Mutations in a minibinder against an MmeI-like protein

The target is an MmeI-like N-terminal domain-containing protein from Corynebacterium.

Target sequence: MSNEEYNLDRETIVDNLTVFADARADRAKSFAGGDAKIDDTDVRQFFTGLFQAFGTDPDRVATSFDEAERLSEGSDNPLSVYWPGVIAGVMKKPGSNLEDAIQGALQTLAAQTEMPEYLLVTDYANVALMNLADDSETTKFHVGEFPKHVDELMSLSKKEIDPEDDEDESK

Starting binder sequence: SERERILAELAVVRRMYQIFQKLLAGHTARYEAGIDPPHQIEKINEKIAVLNDLAARRERLEALL

Modelled complex:
Amino acid sequence: MSNEEYNLDRETIVDNLTVFADARADRAKSFAGGDAKIDDTDVRQFFTGLFQAFGTDPDRVATSFDEAERLSEGSDNPLSVYWPGVIAGVMKKPGSNLEDAIQGALQTLAAQTEMPEYLLVTDYANVALMNLADDSETTKFHVGEFPKHVDELMSLSKKEIDPEDDEDESK
Amino acid sequence: SERERILAELAVVRRMYQIFQKLLAGHTARYEAGIDPPHQIEKINEKIAVLNDLAARRERLEALL
Repeated sequence: MSNEEYNLDRETIVDNLTVFADARADRAKSFAGGDAKIDDTDVRQFFTGLFQAFGTDPDRVATSFDEAERLSEGSDNPLSVYWPGVIAGVMKKPGSNLEDAIQGALQTLAAQTEMPEYLLVTDYANVALMNLADDSETTKFHVGEFPKHVDELMSLSKKEIDPEDDEDESK
Repeated sequence: SERERILAELAVVRRMYQIFQKLLAGHTARYEAGIDPPHQIEKINEKIAVLNDLAARRERLEALL
């Protein structure tokens, strides 16, 4: 069922997530063997690719990185992306304890006046997705399984009111 | 208003307290059942410390209302 409130329909998002998940699962193999380390480019590719799979506006993607950087100044628990009311994301080193990563991110988020709906923490291959809006337990899955979790993340595809909407009707 | 900002922050603190209570309860249950390794007591204590900090912060915010 299409929904005019979303950038993309659900089936398109599932297709995009399948491509994203396969690419991230292949990249994850390099980290699991210790052949490579997650660098800043890997972090940006991960979250940008995730947002792009949902059709998230490029300006929102850029803002989400900038907001996380701002919130992370002086914090022992930095965020990778932050979209108020929607999602916070954290990338950790391969093999990291994701329960600890969740706890750290929650401490950073506790200083805010608006909770995101979801917290996503990952060490690239393993993902823990926590629903902050209700008492749902944390869902843990391999990055290759992302398409199975599209319904939890549909808010990434919601249209935003563009503050630069054209108001010049005279031309 | 300042009151609305305090109430908004208080709502976040109360929600975080609920979240950490659930995390603590789950971790404590696994630890007592012998599922988690013994060194996990440090992680349980960290959650207790977070809860204590949230409670103190809640009390400070409530005193401003």

All structures here are predictions, and every effect on binding comes from a calculation on the modelled interface, with nothing measured by experiment.

Arg57, on the binder's second helix, hydrogen-bonds to the backbone of target Ala110. What does Arg57→Tyr do?

The calculation strongly disfavors it, and the binder can no longer be placed reliably on the target. Arginine's long, flexible side chain probably reaches a backbone carbonyl that a rigid tyrosine ring cannot.

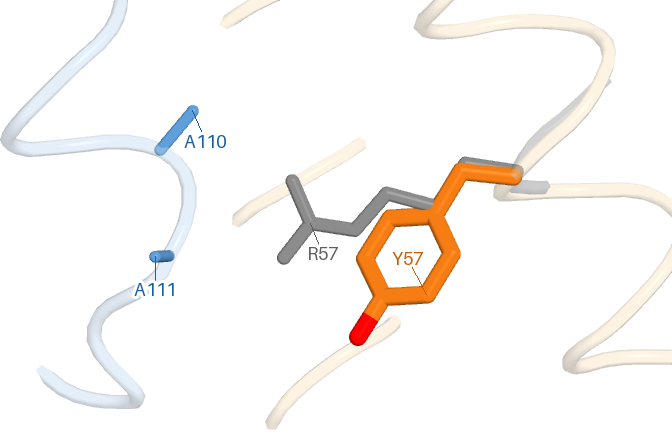
Arg57→Tyr near target Ala110 and Ala111, with the old side chain gray, the new one orange and target residues blue. The close-ups each come from a single predicted structure, whose polar contacts are dashed; the text follows the consensus of the predictions, so the two can differ.

Binder Lys43, on the same helix, lies against target Asp100 and forms a salt bridge with it. How does Lys43→Trp fare?

Predicted stability is about the same, and the parent sequence is kept. Tryptophan rests on target Gln103, which loses its hydrogen bond to binder Lys47, while binder Ile19 meets target Leu106. New packing may offset the lost polar contacts.

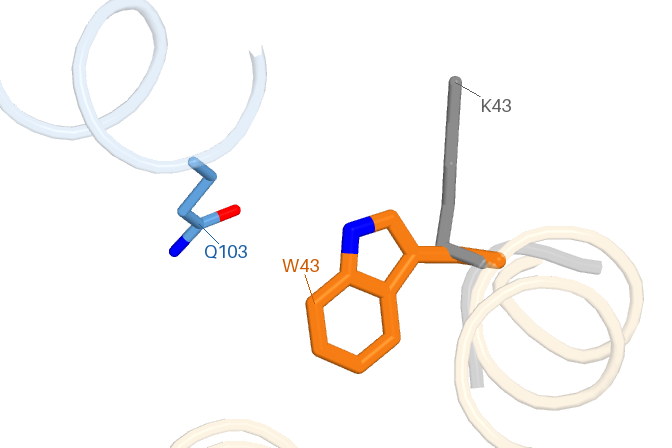
Lys43→Trp beside target Gln103.

On the binder's first helix, Met16 sits among target Leu106, Leu109, Ala110 and Met115. What follows from Met16→Tyr?

This mutation is predicted to stabilize the complex greatly, and the design becomes the parent sequence. Tyrosine gives up Leu106, keeps the other partners and adds target Glu114, hydrogen-bonding to its backbone. Binder Glu46 and Arg57 gain hydrogen bonds to target Gln103 and Thr113, respectively. The ring likely covers the hydrophobic patch while its hydroxyl reaches the polar edge.

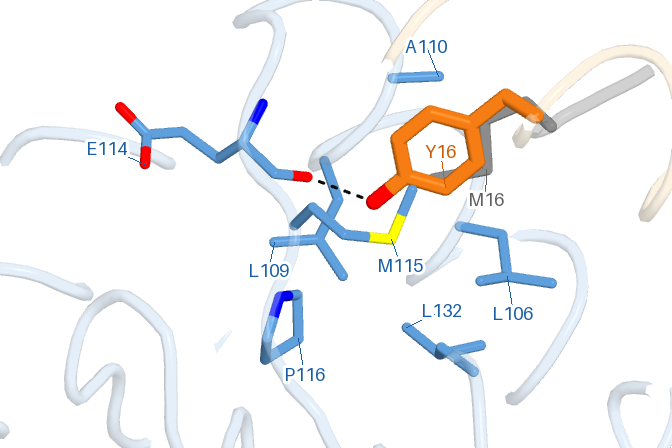
Met16→Tyr among target Leu106, Leu109, Ala110, Glu114 and Met115.

With binder Tyr16 on that patch and Arg57 bonded to target Ala110 and Thr113, what is the effect of Tyr16→Leu/Arg57→Leu?

The pair is heavily disfavored by the calculation and yields no dependable model of the complex. Leucine's side chain cannot replace the hydrogen bonds at either position, a plausible cause, though the two costs cannot be separated.

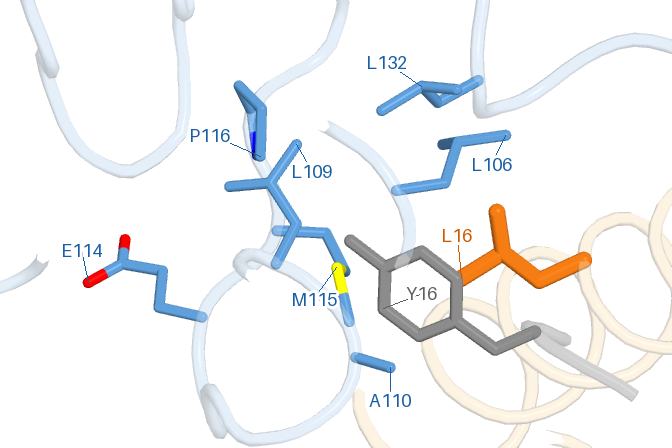
Tyr16→Leu with target Leu109, Ala110, Glu114 and Met115.

Binder Val12, on the first helix, contacts target Thr113 and Met115, while Gln40, on the second, only grazes target Asn97 and Asp100. What about Val12→Thr/Gln40→Lys?

The calculation is essentially indifferent, so neither mutation is kept. Threonine, close to valine in shape, holds the same contacts. Lys40 forms a salt bridge with target Asp100, but binder Arg30 loses one with target Glu99, and contacts around target Gln103 are reshuffled. These gains and losses may cancel.

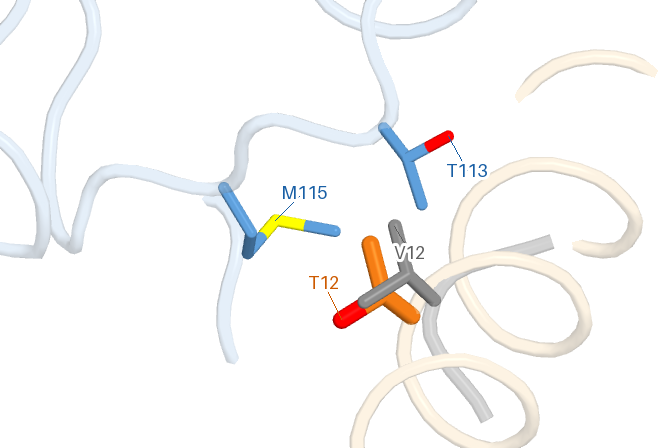
Val12→Thr beside target Thr113 and Met115.

Suppose the same valine, against target Thr113 and Met115, is given an aromatic ring. How does Val12→Phe compare?

A large destabilization is predicted, with no trustworthy binding arrangement. Phenylalanine may be too bulky to fit here without shifting the helix.

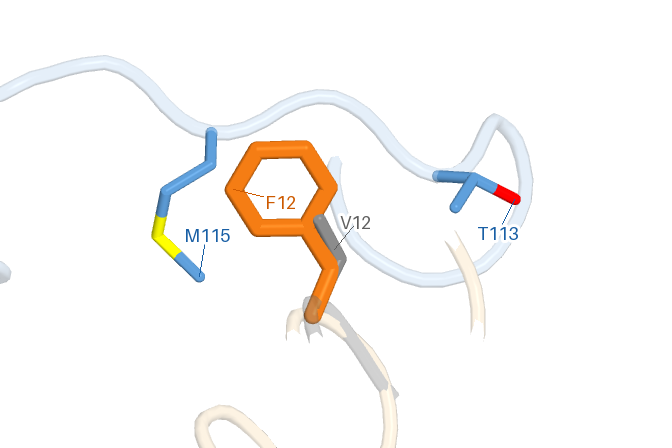
Val12→Phe beside target Thr113 and Met115.

Binder Arg15, on the first helix, touches target Met115 and hydrogen-bonds to target Ser136 and the Leu132 backbone. Binder Gln40 still only brushes the target. What happens with Arg15→Ser/Gln40→Asn?

The calculation favors this design, which becomes the parent sequence. Ser15 keeps the Met115 contact, and Asn40 has no lasting partner. Binder Phe20 and Leu23 gain packing with target Ala110 and Gln103, and binder Lys22 trades a backbone hydrogen bond to target Asp135 for a salt bridge, although binder Lys43 and Glu46 lose contacts. Shorter side chains may let the first helix settle better, but neither mutation can be credited alone.

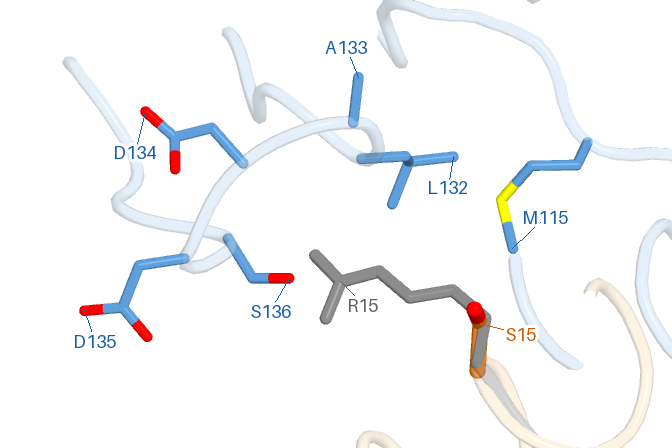
Arg15→Ser near target Met115, Leu132, Asp135 and Ser136.

Binder Tyr16 covers target Leu109, Ala110 and Met115, and Ile19, a turn along the helix, skims target Leu106, Leu132 and Ser136. What comes of Tyr16→Lys/Ile19→Phe?

Together they are predicted to destabilize the complex severely, leaving its geometry uncertain. A charge on the hydrophobic patch is probably costly, and the larger residue at 19 could add crowding.

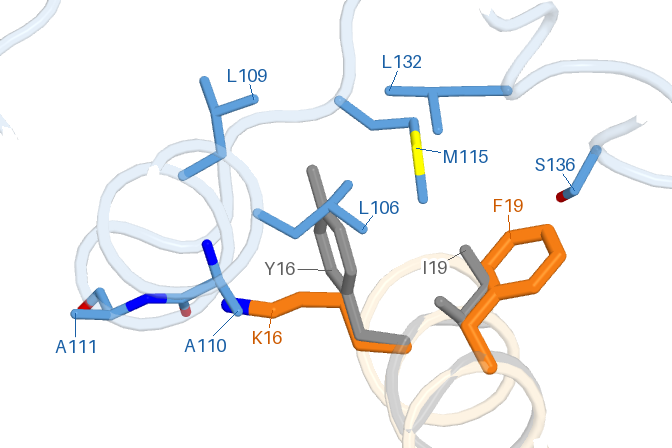
Tyr16→Lys/Ile19→Phe among target Leu106, Leu109, Met115 and Leu132.

Binder Lys43 now makes only glancing contact with target Asp100 and Gln103, while Tyr16 remains on the patch. How does Tyr16→Met/Lys43→Ile turn out?

It is strongly disfavored by the calculation, and no reliable placement emerges. The earlier comparison of methionine with tyrosine points to the missing ring, though isoleucine may contribute.

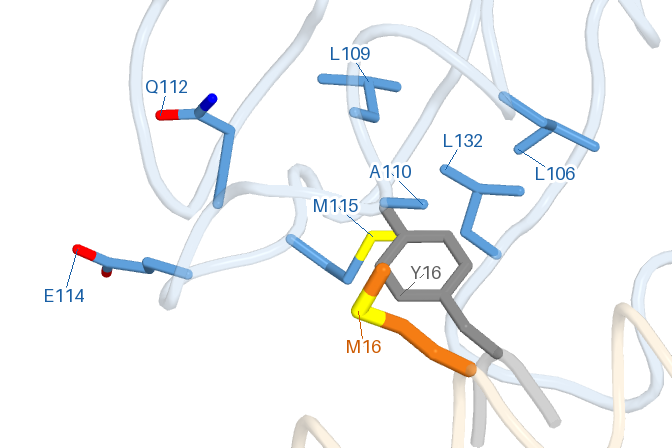
Tyr16→Met with target Leu109, Ala110, Glu114 and Met115.

Binder Lys22 pairs with target Asp135, and binder Arg57 bonds to target Ala110 and Thr113. What does Lys22→Met/Arg57→Tyr bring?

The result is a steep predicted destabilization, without a credible bound model. Tyrosine at 57 is already costly alone in the starting binder, so this design says little about the value of the Lys22 salt bridge.

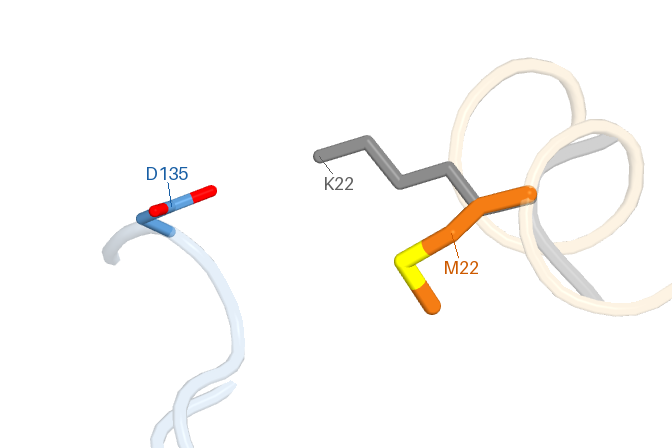
Lys22→Met beside target Asp135.

On the binder's second helix, Ile44 has no consistent target partner, whereas Lys47 lies on target Gln103 and hydrogen-bonds to it and to Gln107. What is expected of Ile44→Met/Lys47→Ala?

The pair is predicted to stabilize the complex and is carried into the parent sequence. Met44 stays off the target, and Ala47 hardly reaches Gln103. Binder His39 gains a hydrogen bond to target Asp100, while binder Lys43 packs against Asp100 and bonds through its backbone to Gln103. Binder Phe20 and Arg30 lose contacts with target Ala110 and Glu99. Removing the long lysine may let this helix approach more closely, although neither mutation is tested alone.

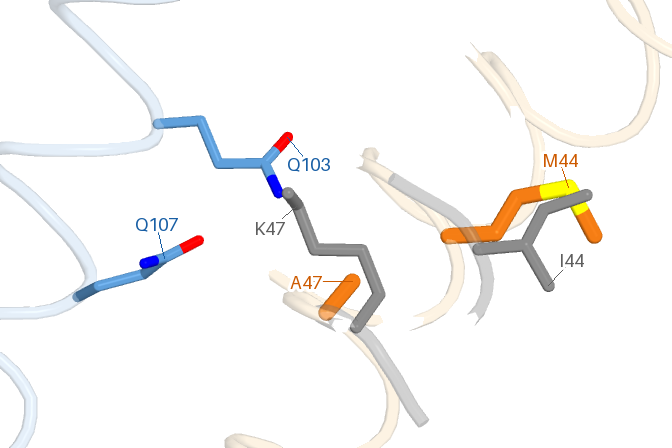
Ile44→Met/Lys47→Ala with target Gln103 and Gln107.

In this parent sequence, binder Val12 contacts target Thr113 and Glu114. How does Val12→Phe do in this setting?

Again the calculation disfavors it by a wide margin. Yet the ring touches the target from Gln112 through Met115, and binder Tyr16 gains packing and a backbone hydrogen bond at target Leu106. The contacts do not explain the result, though strain from the ring's bulk is possible.

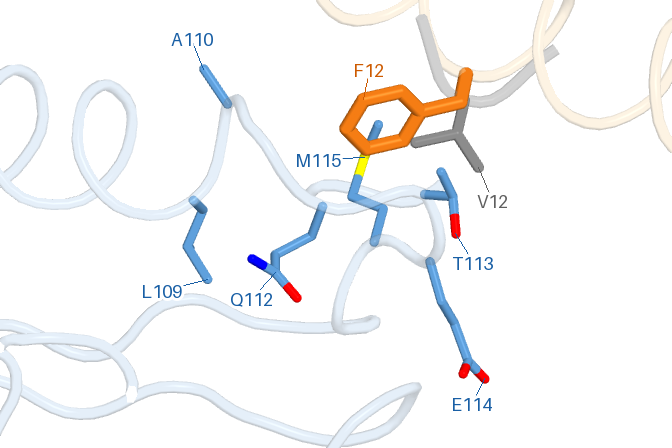
Val12→Phe against target Gln112, Thr113, Glu114 and Met115.

Binder Glu46 lightly touches target Gln103 and Gln107, and Leu54, also on the second helix, just reaches target Ala110. What results from Glu46→Arg/Leu54→Tyr?

The complex is predicted to be greatly destabilized, and its arrangement is unresolved. Such faint original contacts offer no explanation; the charge reversal, the larger ring or both could be responsible.

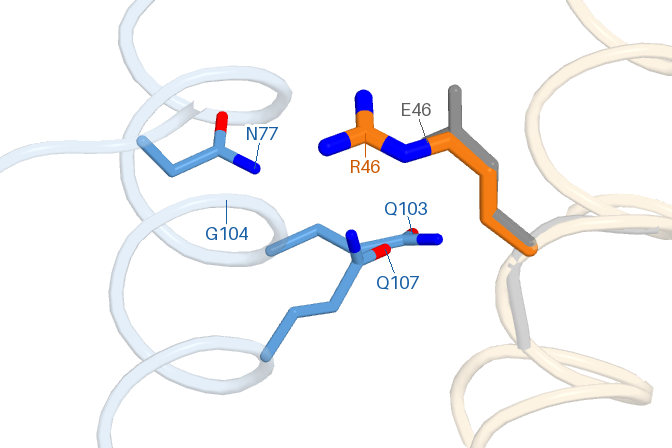
Glu46→Arg near target Asn77, Gln103 and Gln107.

His27, on the binder's first helix, hydrogen-bonds to target Gln103. What does His27→Gln change?

Predicted binding scarcely moves, and the parent sequence stands. Glutamine bonds to the same partner, suggesting that either polar side chain can serve.

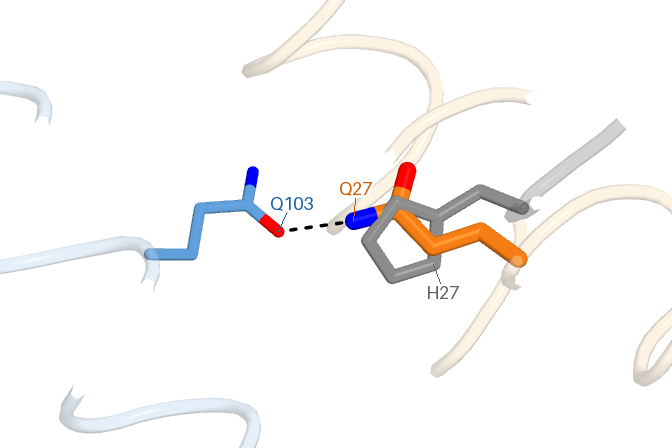
His27→Gln beside target Gln103.

Binder Val12 still rests on target Thr113 and Glu114. Where does Val12→His land?

The calculation rates it about level with the parent sequence, so valine stays. Histidine contacts target Thr113 and Met115 and hydrogen-bonds to the Thr113 backbone, while binder Tyr16 and Lys22 add contacts with target Leu132 and Asp135. Being smaller than phenylalanine and able to form that bond may make this ring tolerable.

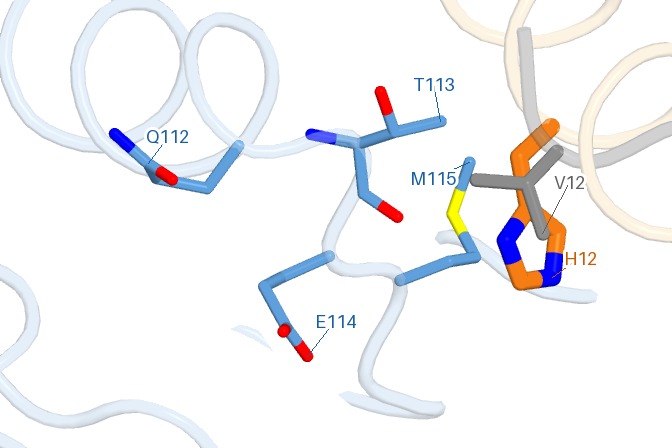
Val12→His against target Thr113, Glu114 and Met115.

Binder Arg57 now bonds to the backbone of target Ala110 and Gln112, while binder Glu46 remains at the fringe of target Gln103 and Gln107. How does Glu46→Arg/Arg57→Glu fare?

The swap is strongly disfavored by the calculation and gives no convincing complex. Glutamate cannot donate hydrogen bonds to backbone carbonyls, a likely cause, but Arg46 also appears in an earlier disfavored pair and may share the blame.

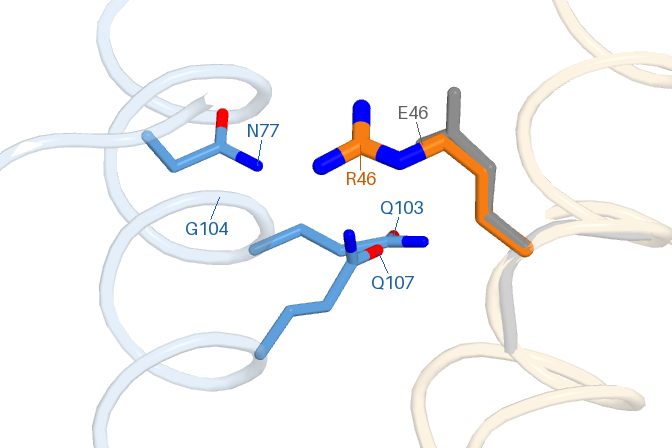
Glu46→Arg with target Asn77, Gln103 and Gln107.

The best design overall carries Arg15→Ser/Met16→Tyr/Gln40→Asn/Ile44→Met/Lys47→Ala. The calculation favors it greatly over the start and models its interface with confidence.

Final binder sequence: SERERILAELAVVRSYYQIFQKLLAGHTARYEAGIDPPHNIEKMNEAIAVLNDLAARRERLEALL

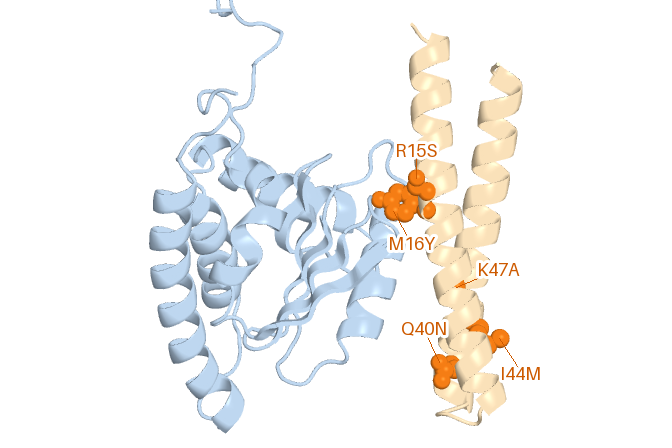
The whole final complex, with the target pale blue, the binder pale orange and side chains that differ from the start as orange spheres.

Against this target, the predictions most clearly favor tyrosine at binder position 16, over target Leu109, Ala110 and Met115, and arginine at 57, reaching the target backbone at Ala110 and Gln112. Binder Phe20, Leu23 and Val50 supply further packing along target Gln103, Leu106 and Gln107. Polar support comes from binder Lys22 at target Asp135, binder His39 and Lys43 at target Asp100, and histidine or glutamine at binder position 27 facing target Gln103.

Small residues at binder positions 15 and 47 are favored, each alongside a second mutation, and position 12 accepts valine, threonine or histidine. The predictions argue against phenylalanine at 12, against the tested replacements of Tyr16 and Arg57, and against combining Arg46 with Tyr54.